# Designing a nanobody against YoeB

The target was the bacterial putative mRNA interferase YoeB.

Target sequence: MSSVNWKVKLTPQAEKDLKHWKKTNQQIFKKCLQILKKLETEPTNLENTGHPEWLRGRLAGCMSRRITQADRCVYQVIEEDKIIKVLQMRFHYDDH

Starting nanobody, numbered sequentially along the chain: EVQLVESGGGLVQTGGSLRLSCTASGSDVFSGYTGWYRQVPGTQYELVAGIITSDYTLYEDSVKGRFTISRDNAKNTLYLQMNSLKPEDTGMYYCAGDSSRSSDTSWGQGTQVTVSS

Predicted complex (target, then binder):
């Protein structure tokens, strides 16, 4: 499938979360890598892995994908620049 | 039918350099995330350096600044430049790649790196 690639950038917190999984759980770490790669081509496709959903409230403009029952990949979609800013890859979020 | 072949390992003195190469045959196995892993015998594999997306490369903290991962898409080849080598870098080094079309990871056979004092 030919599509425009997005620039996927991790905040310091998101990188810390990723390295946490690299150290503690290789299966979750691999899941995180797969999610990051998918964000490069299909960041807003609601039919993709991890049950993607748009967030609301203070996280409006962000999406999430499930990593585990308790953990989410939360990312901001910046469409004007084709940038995905990954905010976290561990724990749940509060979108009130 | 995908094969990954590593080369460039060997015995080197502390402070030396090696360049590892990994050439893929067949499909575009490097279209997903790709990287170099290492293993000290009897331990788990660890990702040493990985190209995760076109804009994000991950390095193990102990090799950051000394190792550089790169990819030549025309040659279907992944490289690891290893500078300022230390005895603790000794291990079996494997390249691995995921296709963006598949969840399966392809692994090479490994190349031994031994760093002497």
């Amino acid at each position: 499938m030919s599509s425009v690639n997005w620039k996927v950038k991790l905040t310091p917190q998101a990188e810390k979360d990723l390295k946490h999984w690299k150290k503690t759980n290789q299966q979750i770490f691999k899941k995180c890598l797969q999610i990051l790669k998918k964000l490069e081509t299909e960041p807003t496709n609601l039919e993709n892995t991890g049950h993607p959903e748009w967030l609301r409230g203070r996280l409006a403009g962000c999406m999430s994908r499930r990593i585990t029952q308790a953990d989410r990949c939360v990312y901001q979609v910046i469409e004007e620049d084709k940038i995905i800013k990954v905010l976290q890859m561990r724990f749940h979020y509060d979108d009130h | 039918e995908v094969q990954l072949v590593e080369s460039g390992g060997g015995l080197v003195q502390t402070g030396g350099s090696l360049r590892l190469s990994c050439t893929a045959s067949g499909s575009d196995v490097f279209s997903g995330y790709t990287g170099w892993y290492r293993q000290v015998p009897g331990t788990q594999y660890e990702l040493v350096a990985g190209i995760i997306t076109s804009d994000y490369t991950l390095y193990e903290d102990s090799v950051k600044g000394r190792f550089t991962i790169s990819r030549d898409n025309a040659k279907n080849t992944l490289y690891l430049q290893m500078n300022s080598l230390k005895p603790e870098d000794t291990g079996m080094y494997y390249c691995a790649g995921d296709s963006s079309r598949s969840s399966d990871t392809s692994w090479g056979q490994g190349t031994q790196v031994t760093v002497s004092s």

All structures and shifts in binding described here came from computation, not experiment.

## Step 1: L58H/D98G

The binder's L58, in CDR2, lay against the target's K19 and F29, while D98 in CDR3 grazed the target's K30 and Q34. With both replaced, predicted affinity was far lower, and the starting design remained the incumbent, the best so far. No reliable complex emerged. Polar histidine may have suited the greasy surface of F29 less well than leucine.

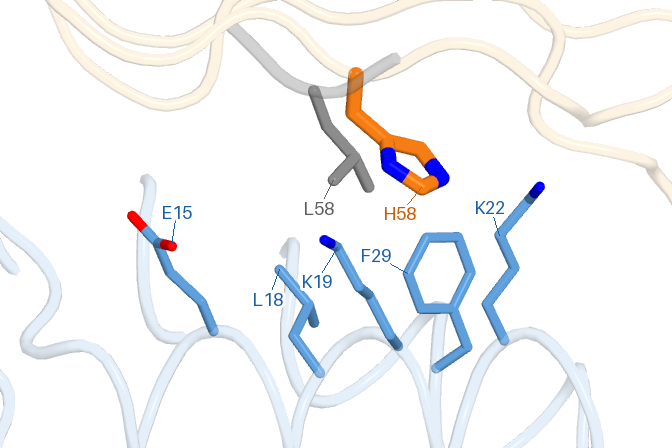
L58H near the target's K19 and F29, with the old side chain gray, the new one orange and target residues blue. Each close-up shows one of several predicted models, with close polar atoms joined by dashes; the text follows the consensus of the predictions, so the two can differ.

## Step 2: Y33G/I52F/S54L/Y59F

Y33 in CDR1 rested on the target's K30 and L33. In CDR2, I52 met the target's L33 and L36, S54 hydrogen-bonded to its E40, and Y59 brushed its K19. The variant was far inferior by the score. Its placement was uncertain, but losing both the ring at 33 and the hydroxyl at 54 could have weakened packing and polar bonding together.

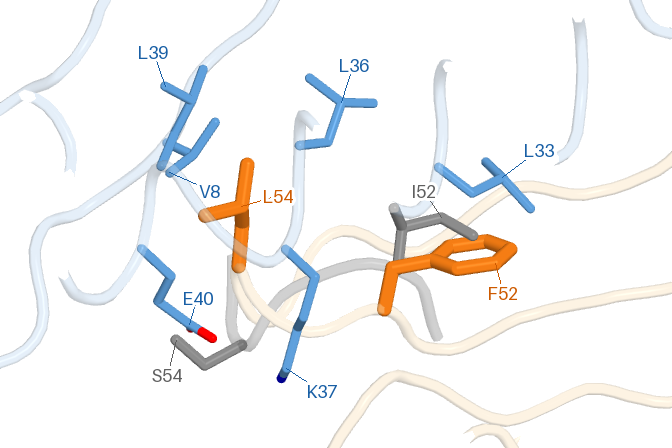
S54L/I52F laid onto the earlier design's pose, near the target's L33, L36 and E40.

## Step 3: Y33T/T53V/D55Y/D98Y

Besides Y33 and D98, this step replaced the binder's T53, which touched the target's V8 and L36, and D55, which lay on the target's K7 close to the like-charged E40. Predicted affinity fell sharply. The model found no convincing binding mode, though threonine would be expected to cover less of the target's L33 than an aromatic ring.

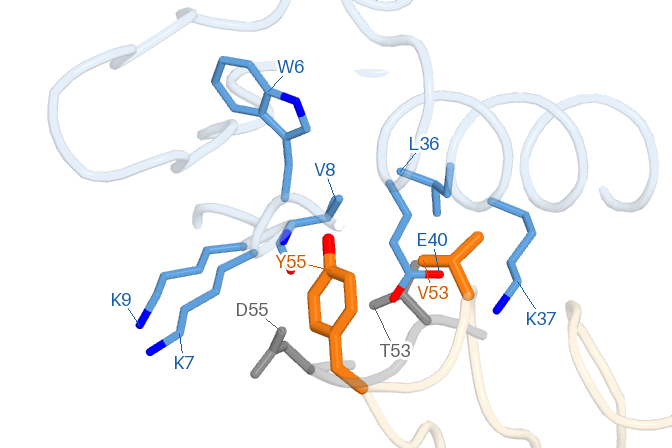
T53V/D55Y laid onto the earlier design's pose, beside the target's K7, V8 and L36.

## Step 4: T53N/D55W/D98L/S103D

The binder's T53 and D55 sat along the target strand carrying K7 and V8, and in CDR3 both D98 and S103 skimmed the target's K30. By the score, the result was far inferior to the incumbent. Without a dependable structure, crowding of the strand by tryptophan was only one possible cause.

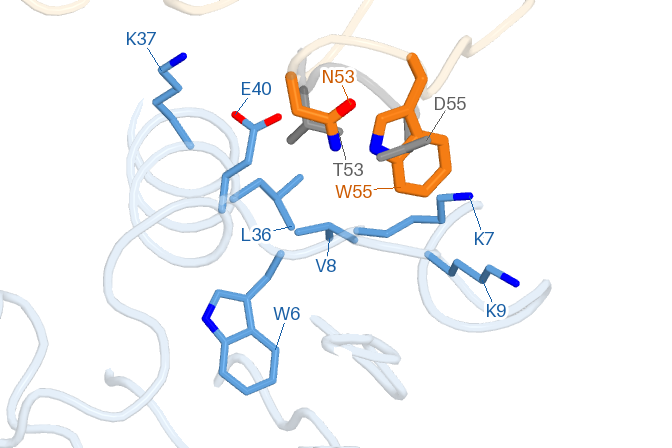
D55W/T53N beside the target's K7, V8, L36 and E40.

## Step 5: Y33F/T34P/D55S/S103G

Y33 covered the target's K30 and L33, while its CDR1 neighbour T34 had no lasting contact. D55 lay near the target's K7 and E40, and S103 grazed its K30. Predicted affinity was higher, and this variant became the incumbent.

F33 kept the old contacts and also reached the target's Q34 and K37. S55 stayed on K7 and hydrogen-bonded to the backbone of the target's V8, while P34 and G103 made no steady contact. Elsewhere, the backbone of the binder's G32 bonded to the target's K37, and framework K64 formed a salt bridge with the target's E15. Framework L47 traded its hydrogen bond to the target's K22 for packing against it, and left F29.

Serine plausibly helped by removing a negative charge near E40 while offering a hydroxyl small enough to approach the strand. The four replacements came together, however, so none could take the credit alone.

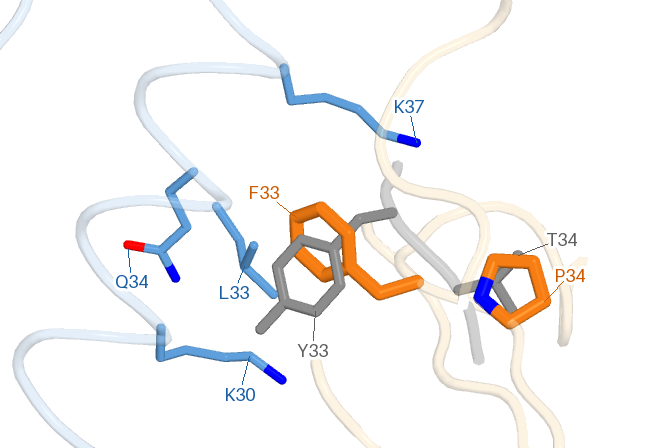
Y33F/T34P with the target's K30, L33, Q34 and K37.

## Step 6: S54K/S55M

The binder's S54 held the target's E40 through backbone and side chain, and S55 bonded to the backbone of the target's V8. Replacing them left predicted affinity much lower. K54 kept only the backbone bond, M55 lay on K7 without bonding to V8, and F33 lost the target's K30. Lysine formed no salt bridge with E40, suggesting that a short, well-placed hydroxyl mattered more than opposite charge.

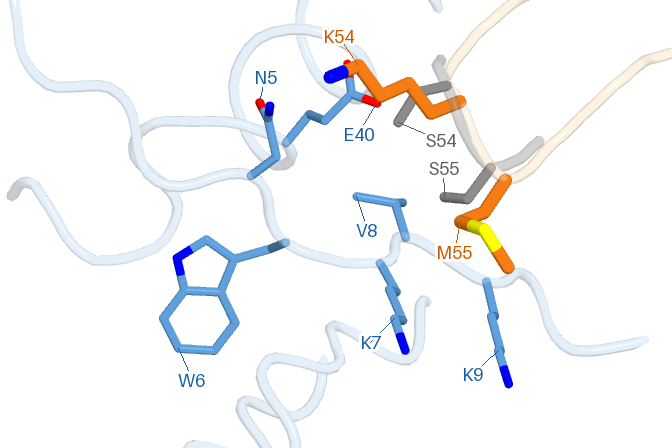
S55M/S54K near the target's K7, V8 and E40.

## Step 7: F33W/I52W/S55G/L58F

F33 and I52 shared the target's L33, S55 bonded to its V8, and L58 nestled against its L18, K19 and F29. This combination proved far inferior by the score, and it could not be docked with confidence. Enlarging three hydrophobic side chains may have overfilled the interface, and glycine also removed the hydroxyl at 55.

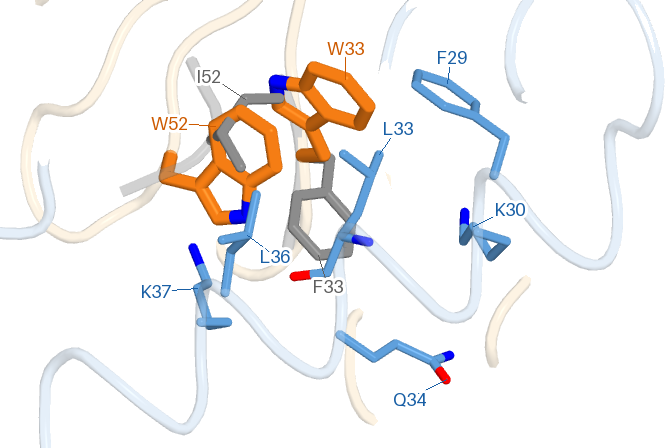
I52W/F33W laid onto the earlier design's pose, facing the target's F29, L33 and L36.

## Step 8: S54H/S55L/Y56I/L58V

All four replacements fell in CDR2, where the serines bonded to the target's E40 and V8, Y56 covered its L10 and L18, and L58 reached its F29. A large drop in predicted affinity followed, with no trustworthy complex. The loop had given up its hydroxyls at 54 to 56 and shortened two packing side chains, any of which could have mattered.

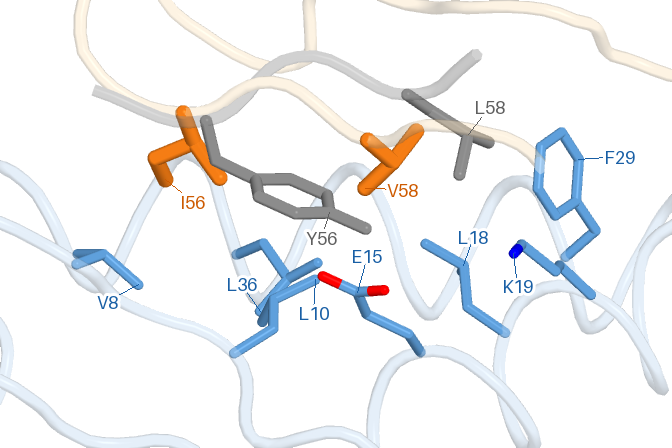
L58V/Y56I near the target's L10, L18, K19 and F29.

## Step 9: Y59D/S100G

Y59 in CDR2 bonded through its backbone to the target's K19, and S100 in CDR3 had no persistent contact. The pair was superior by the score and was carried forward as the new incumbent.

D59 preserved the backbone bond, and G100 stayed clear of the target. The binder's F33 shifted onto the target's F29 and away from K30, Q34 and K37, while framework D61 came near the like-charged E15 of the target. Extra negative charge may have suited this lysine-rich face, but D59 made no salt bridge, and the contacts did not clearly explain the gain.

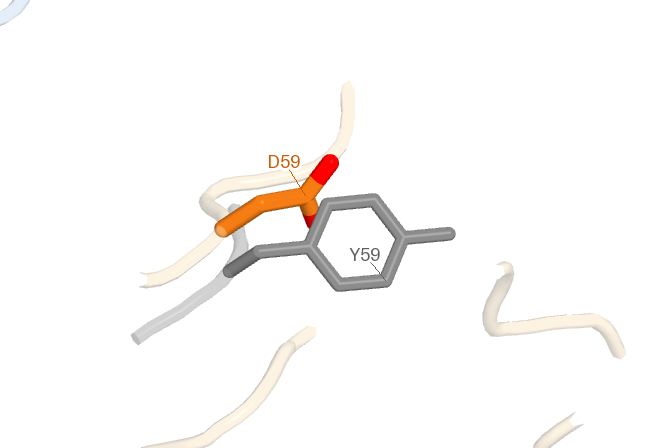
Y59D, with no target residue close enough to be drawn.

## Step 10: S31T/I52M/S54N/Y56R

The backbone of S31 in CDR1 bonded to the target's K37. I52 lay on the target's L33 and L36, S54 held its E40, and Y56 covered its L10 while hydrogen-bonding to E15. Predicted affinity was far lower, and the binding mode was unresolved. Arginine could in principle pair with E15, but would probably replace the ring on L10 poorly.

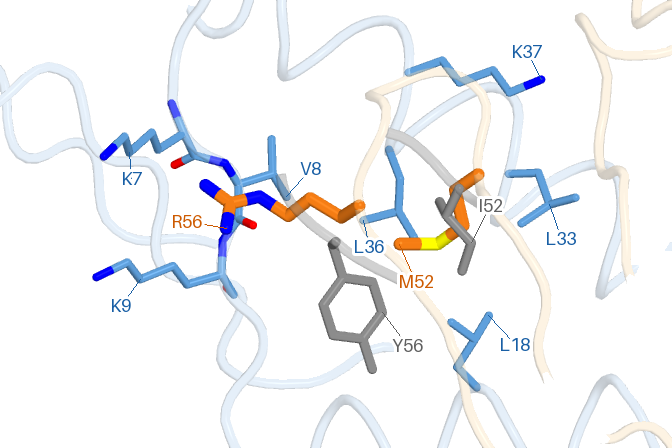
I52M/Y56R laid onto the earlier design's pose, near the target's V8, L18, L33 and L36.

## Step 11: F33Y/I52V/S55D/R101S

F33 now spanned the target's K22, F29 and L33, with I52 alongside on L33 and L36. S55 bonded to the target's V8, and R101 in CDR3 had no stable partner. The score placed the variant far below the incumbent.

Y33 retained only L33, whereas V52 kept both leucines. D55 lost the V8 bond and sat near the target's E40, S101 brushed its Q34, and the binder's L58 slipped off its E15. Reduced aromatic packing and renewed charge repulsion were likely contributors.

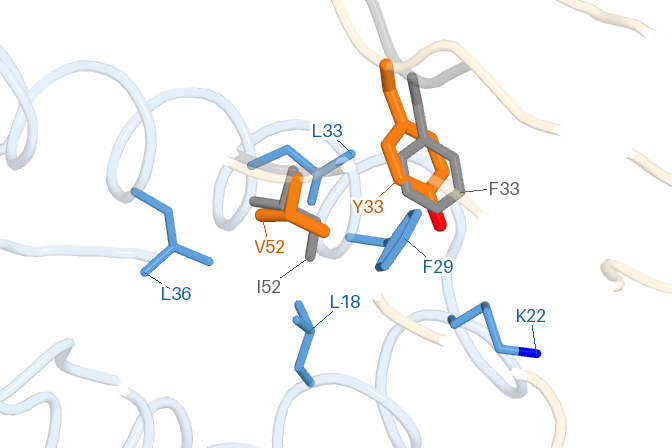
F33Y/I52V with the target's K22, F29, L33 and L36.

## Step 12: S55D/G103S

Two starting residues were restored, at S55, which bonded to the target's V8 backbone, and at G103, which grazed the target's K30. Predicted affinity was lower. D55 still lay on the target's K7, but lost the hydrogen bond and brought its charge close to E40. Since S103 made no steady contact, position 55 was the likelier cause, in keeping with step 5.

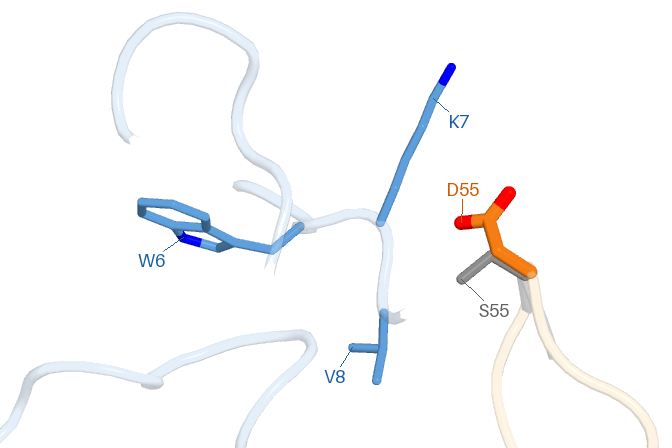
S55D beside the target's W6, K7 and V8.

## Step 13: F33Y/I52T

The binder's F33 and I52 together covered the target's hydrophobic F29, L33 and L36. Their replacement gave a design far inferior by the score, with no well-defined placement. Each new side chain added a hydroxyl, which would be costly to bury on this patch without a hydrogen-bonding partner.

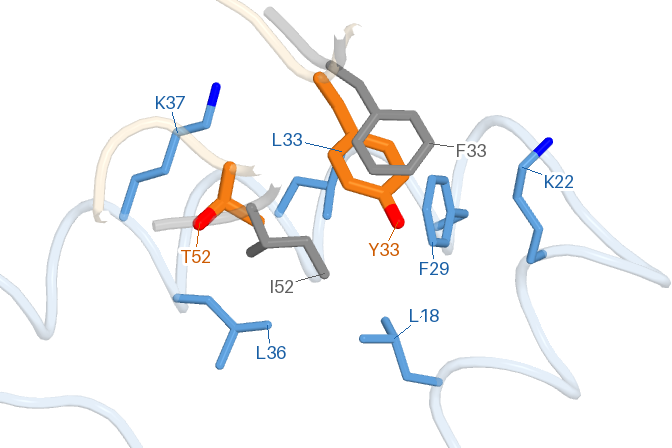
F33Y/I52T laid onto the earlier design's pose, near the target's F29, L33 and L36.

## Step 14: G32A/S55K/L58F/G103S

G32 bonded through its backbone to the target's K37, and S55 to the target's V8. L58 sat among the target's E15, L18, K19 and F29, and G103 skimmed its K30. Predicted affinity dropped a long way.

A32 merely brushed K37, K55 lost the V8 bond, and S103 had no lasting contact. F58 left E15 and L18 and reached the target's K22. The binder's T53 picked up a bond to V8, but F33 lost F29 and K64 lost its salt bridge to E15. The larger side chains seemed to have nudged the binder out of register.

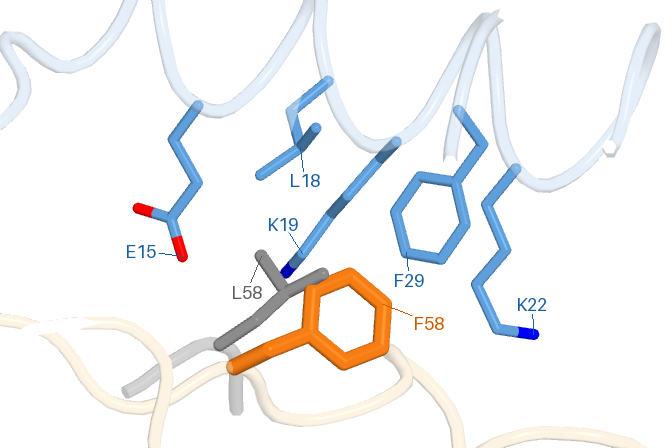
L58F among the target's E15, L18, K19, K22 and F29.

## Step 15: S54N/Y56W/L58A/D59E

In CDR2, S54 held the target's E40, Y56 met its L10 and E15, L58 filled the space by its L18 and F29, and D59 bonded to its K19. By the score, this set was far inferior. No credible complex was obtained, although alanine would be expected to leave a gap where leucine had been.

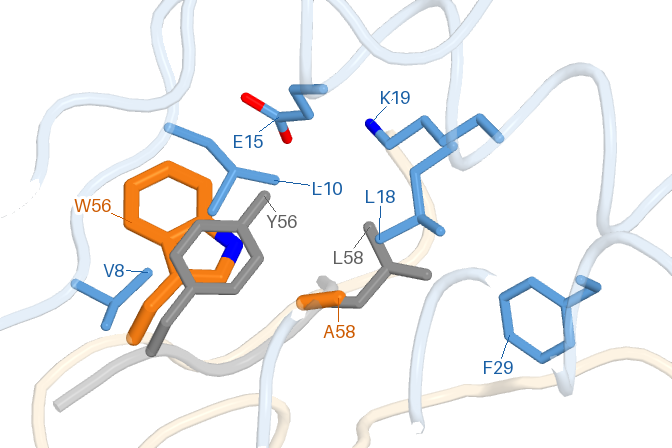
Y56W/L58A near the target's L10, E15, L18 and F29.

## Step 16: S31L/G32Y/T53S/L58F

The backbones of S31 and G32 both bonded to the target's K37, T53 touched its L36, and L58 lay by its L18 and F29. The variant had much lower predicted affinity and no reliable orientation. Glycine permits backbone shapes that other residues resist, so tyrosine at 32 may have distorted CDR1, as alanine perhaps did in step 14.

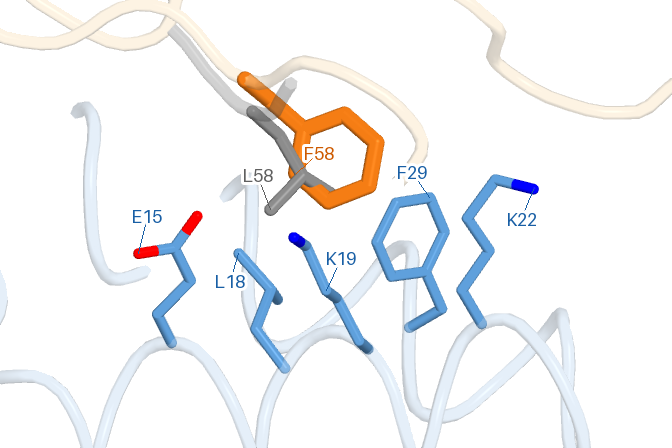
L58F near the target's L18, K19 and F29.

## Step 17: S54K/Y56W

S54 hydrogen-bonded to the target's E40, while Y56 lay on the target's L10 and bonded to E15. The outcome was far inferior by the score. W56 kept both partners and added the target's K9, but the binder's L58 lost the target's L18. K54 leaned on E40 and again retained only the backbone bond. The missing hydroxyl, as in step 6, and displacement by the larger ring were both plausible causes.

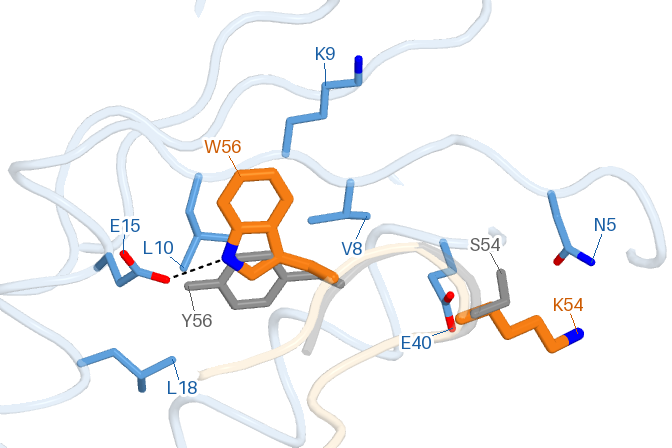
Y56W/S54K with the target's K9, L10, E15 and E40.

## Step 18: S31L/S54H/S55D/L58N

The binder's three serines bonded to the target's K37, E40 and V8 respectively, and L58 rested on its L18 and F29. Predicted affinity came out far lower, and the complex was poorly determined. Aspartate near E40 and a polar amide on a hydrophobic patch were both likely liabilities.

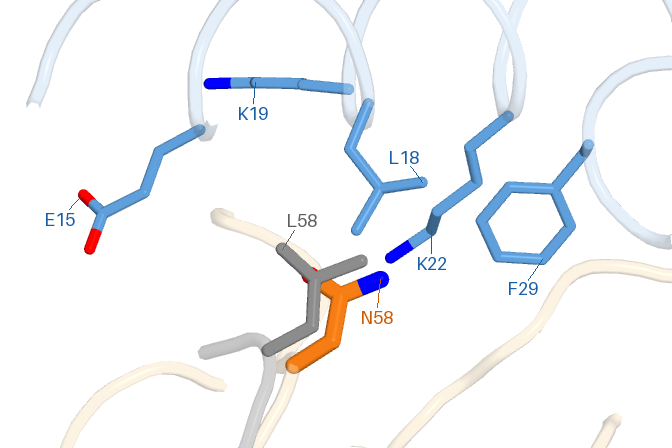
L58N facing the target's L18, K19 and F29.

## Step 19: S31I/F33M/I52F/L58W

S31 bonded to the target's K37, while F33, I52 and L58 covered its L18, F29, L33 and L36 between them. This variant was far inferior to the incumbent by the score, and the model could not place it firmly. All the new side chains were hydrophobic, which suggested that shape mattered as well as greasiness.

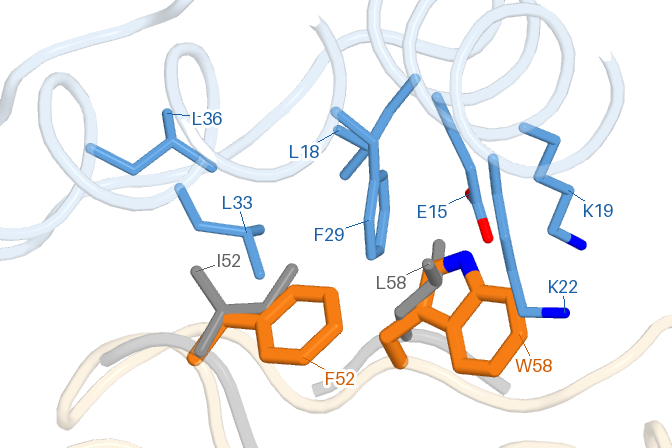
I52F/L58W near the target's L18, F29, L33 and L36.

## The best design and what the target favored

The incumbent from step 9 was the best overall, carrying Y33F/T34P/D55S/Y59D/S100G/S103G. Its predicted affinity was far higher than that of the start, and its modelled interface was moderately confident.

Final sequence: EVQLVESGGGLVQTGGSLRLSCTASGSDVFSGFPGWYRQVPGTQYELVAGIITSSYTLDEDSVKGRFTISRDNAKNTLYLQMNSLKPEDTGMYYCAGDSGRSGDTSWGQGTQVTVSS

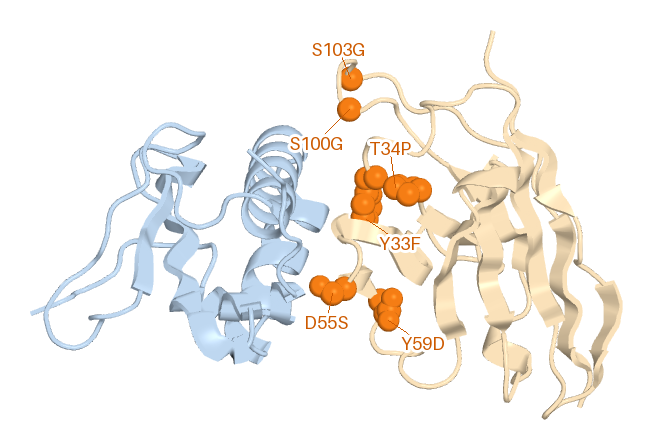
The whole final complex, with the target pale blue, the binder pale orange and side chains that differ from the start as orange spheres.

The predictions favored an interface carried by CDR1 and CDR2, with little direct help from CDR3. Because replacements always came in groups, the preferences at individual positions remained inferences.

The target's hydrophobic patch of L18, F29, L33 and L36 was best served by phenylalanine at binder position 33, isoleucine at 52 and leucine at 58, with T53 at the edge. Tyrosine at 56 both covered the target's L10 and bonded to its E15.

Around that core, the predictions favored small residues: serine at 54 for the target's E40, serine at 55 for its V8 backbone, and S31 and G32 presenting their backbones to its K37. At the other end, the binder's D59 backbone and D61 side chain held the target's K19, and K64 paired with its E15.

The changes to avoid, by these predictions, were larger, smaller or more polar side chains at 52 and 58, loss of the ring at 33, any side chain at 32, long residues in place of the serines at 54 and 55, and a negative charge at 55 beside the target's E40.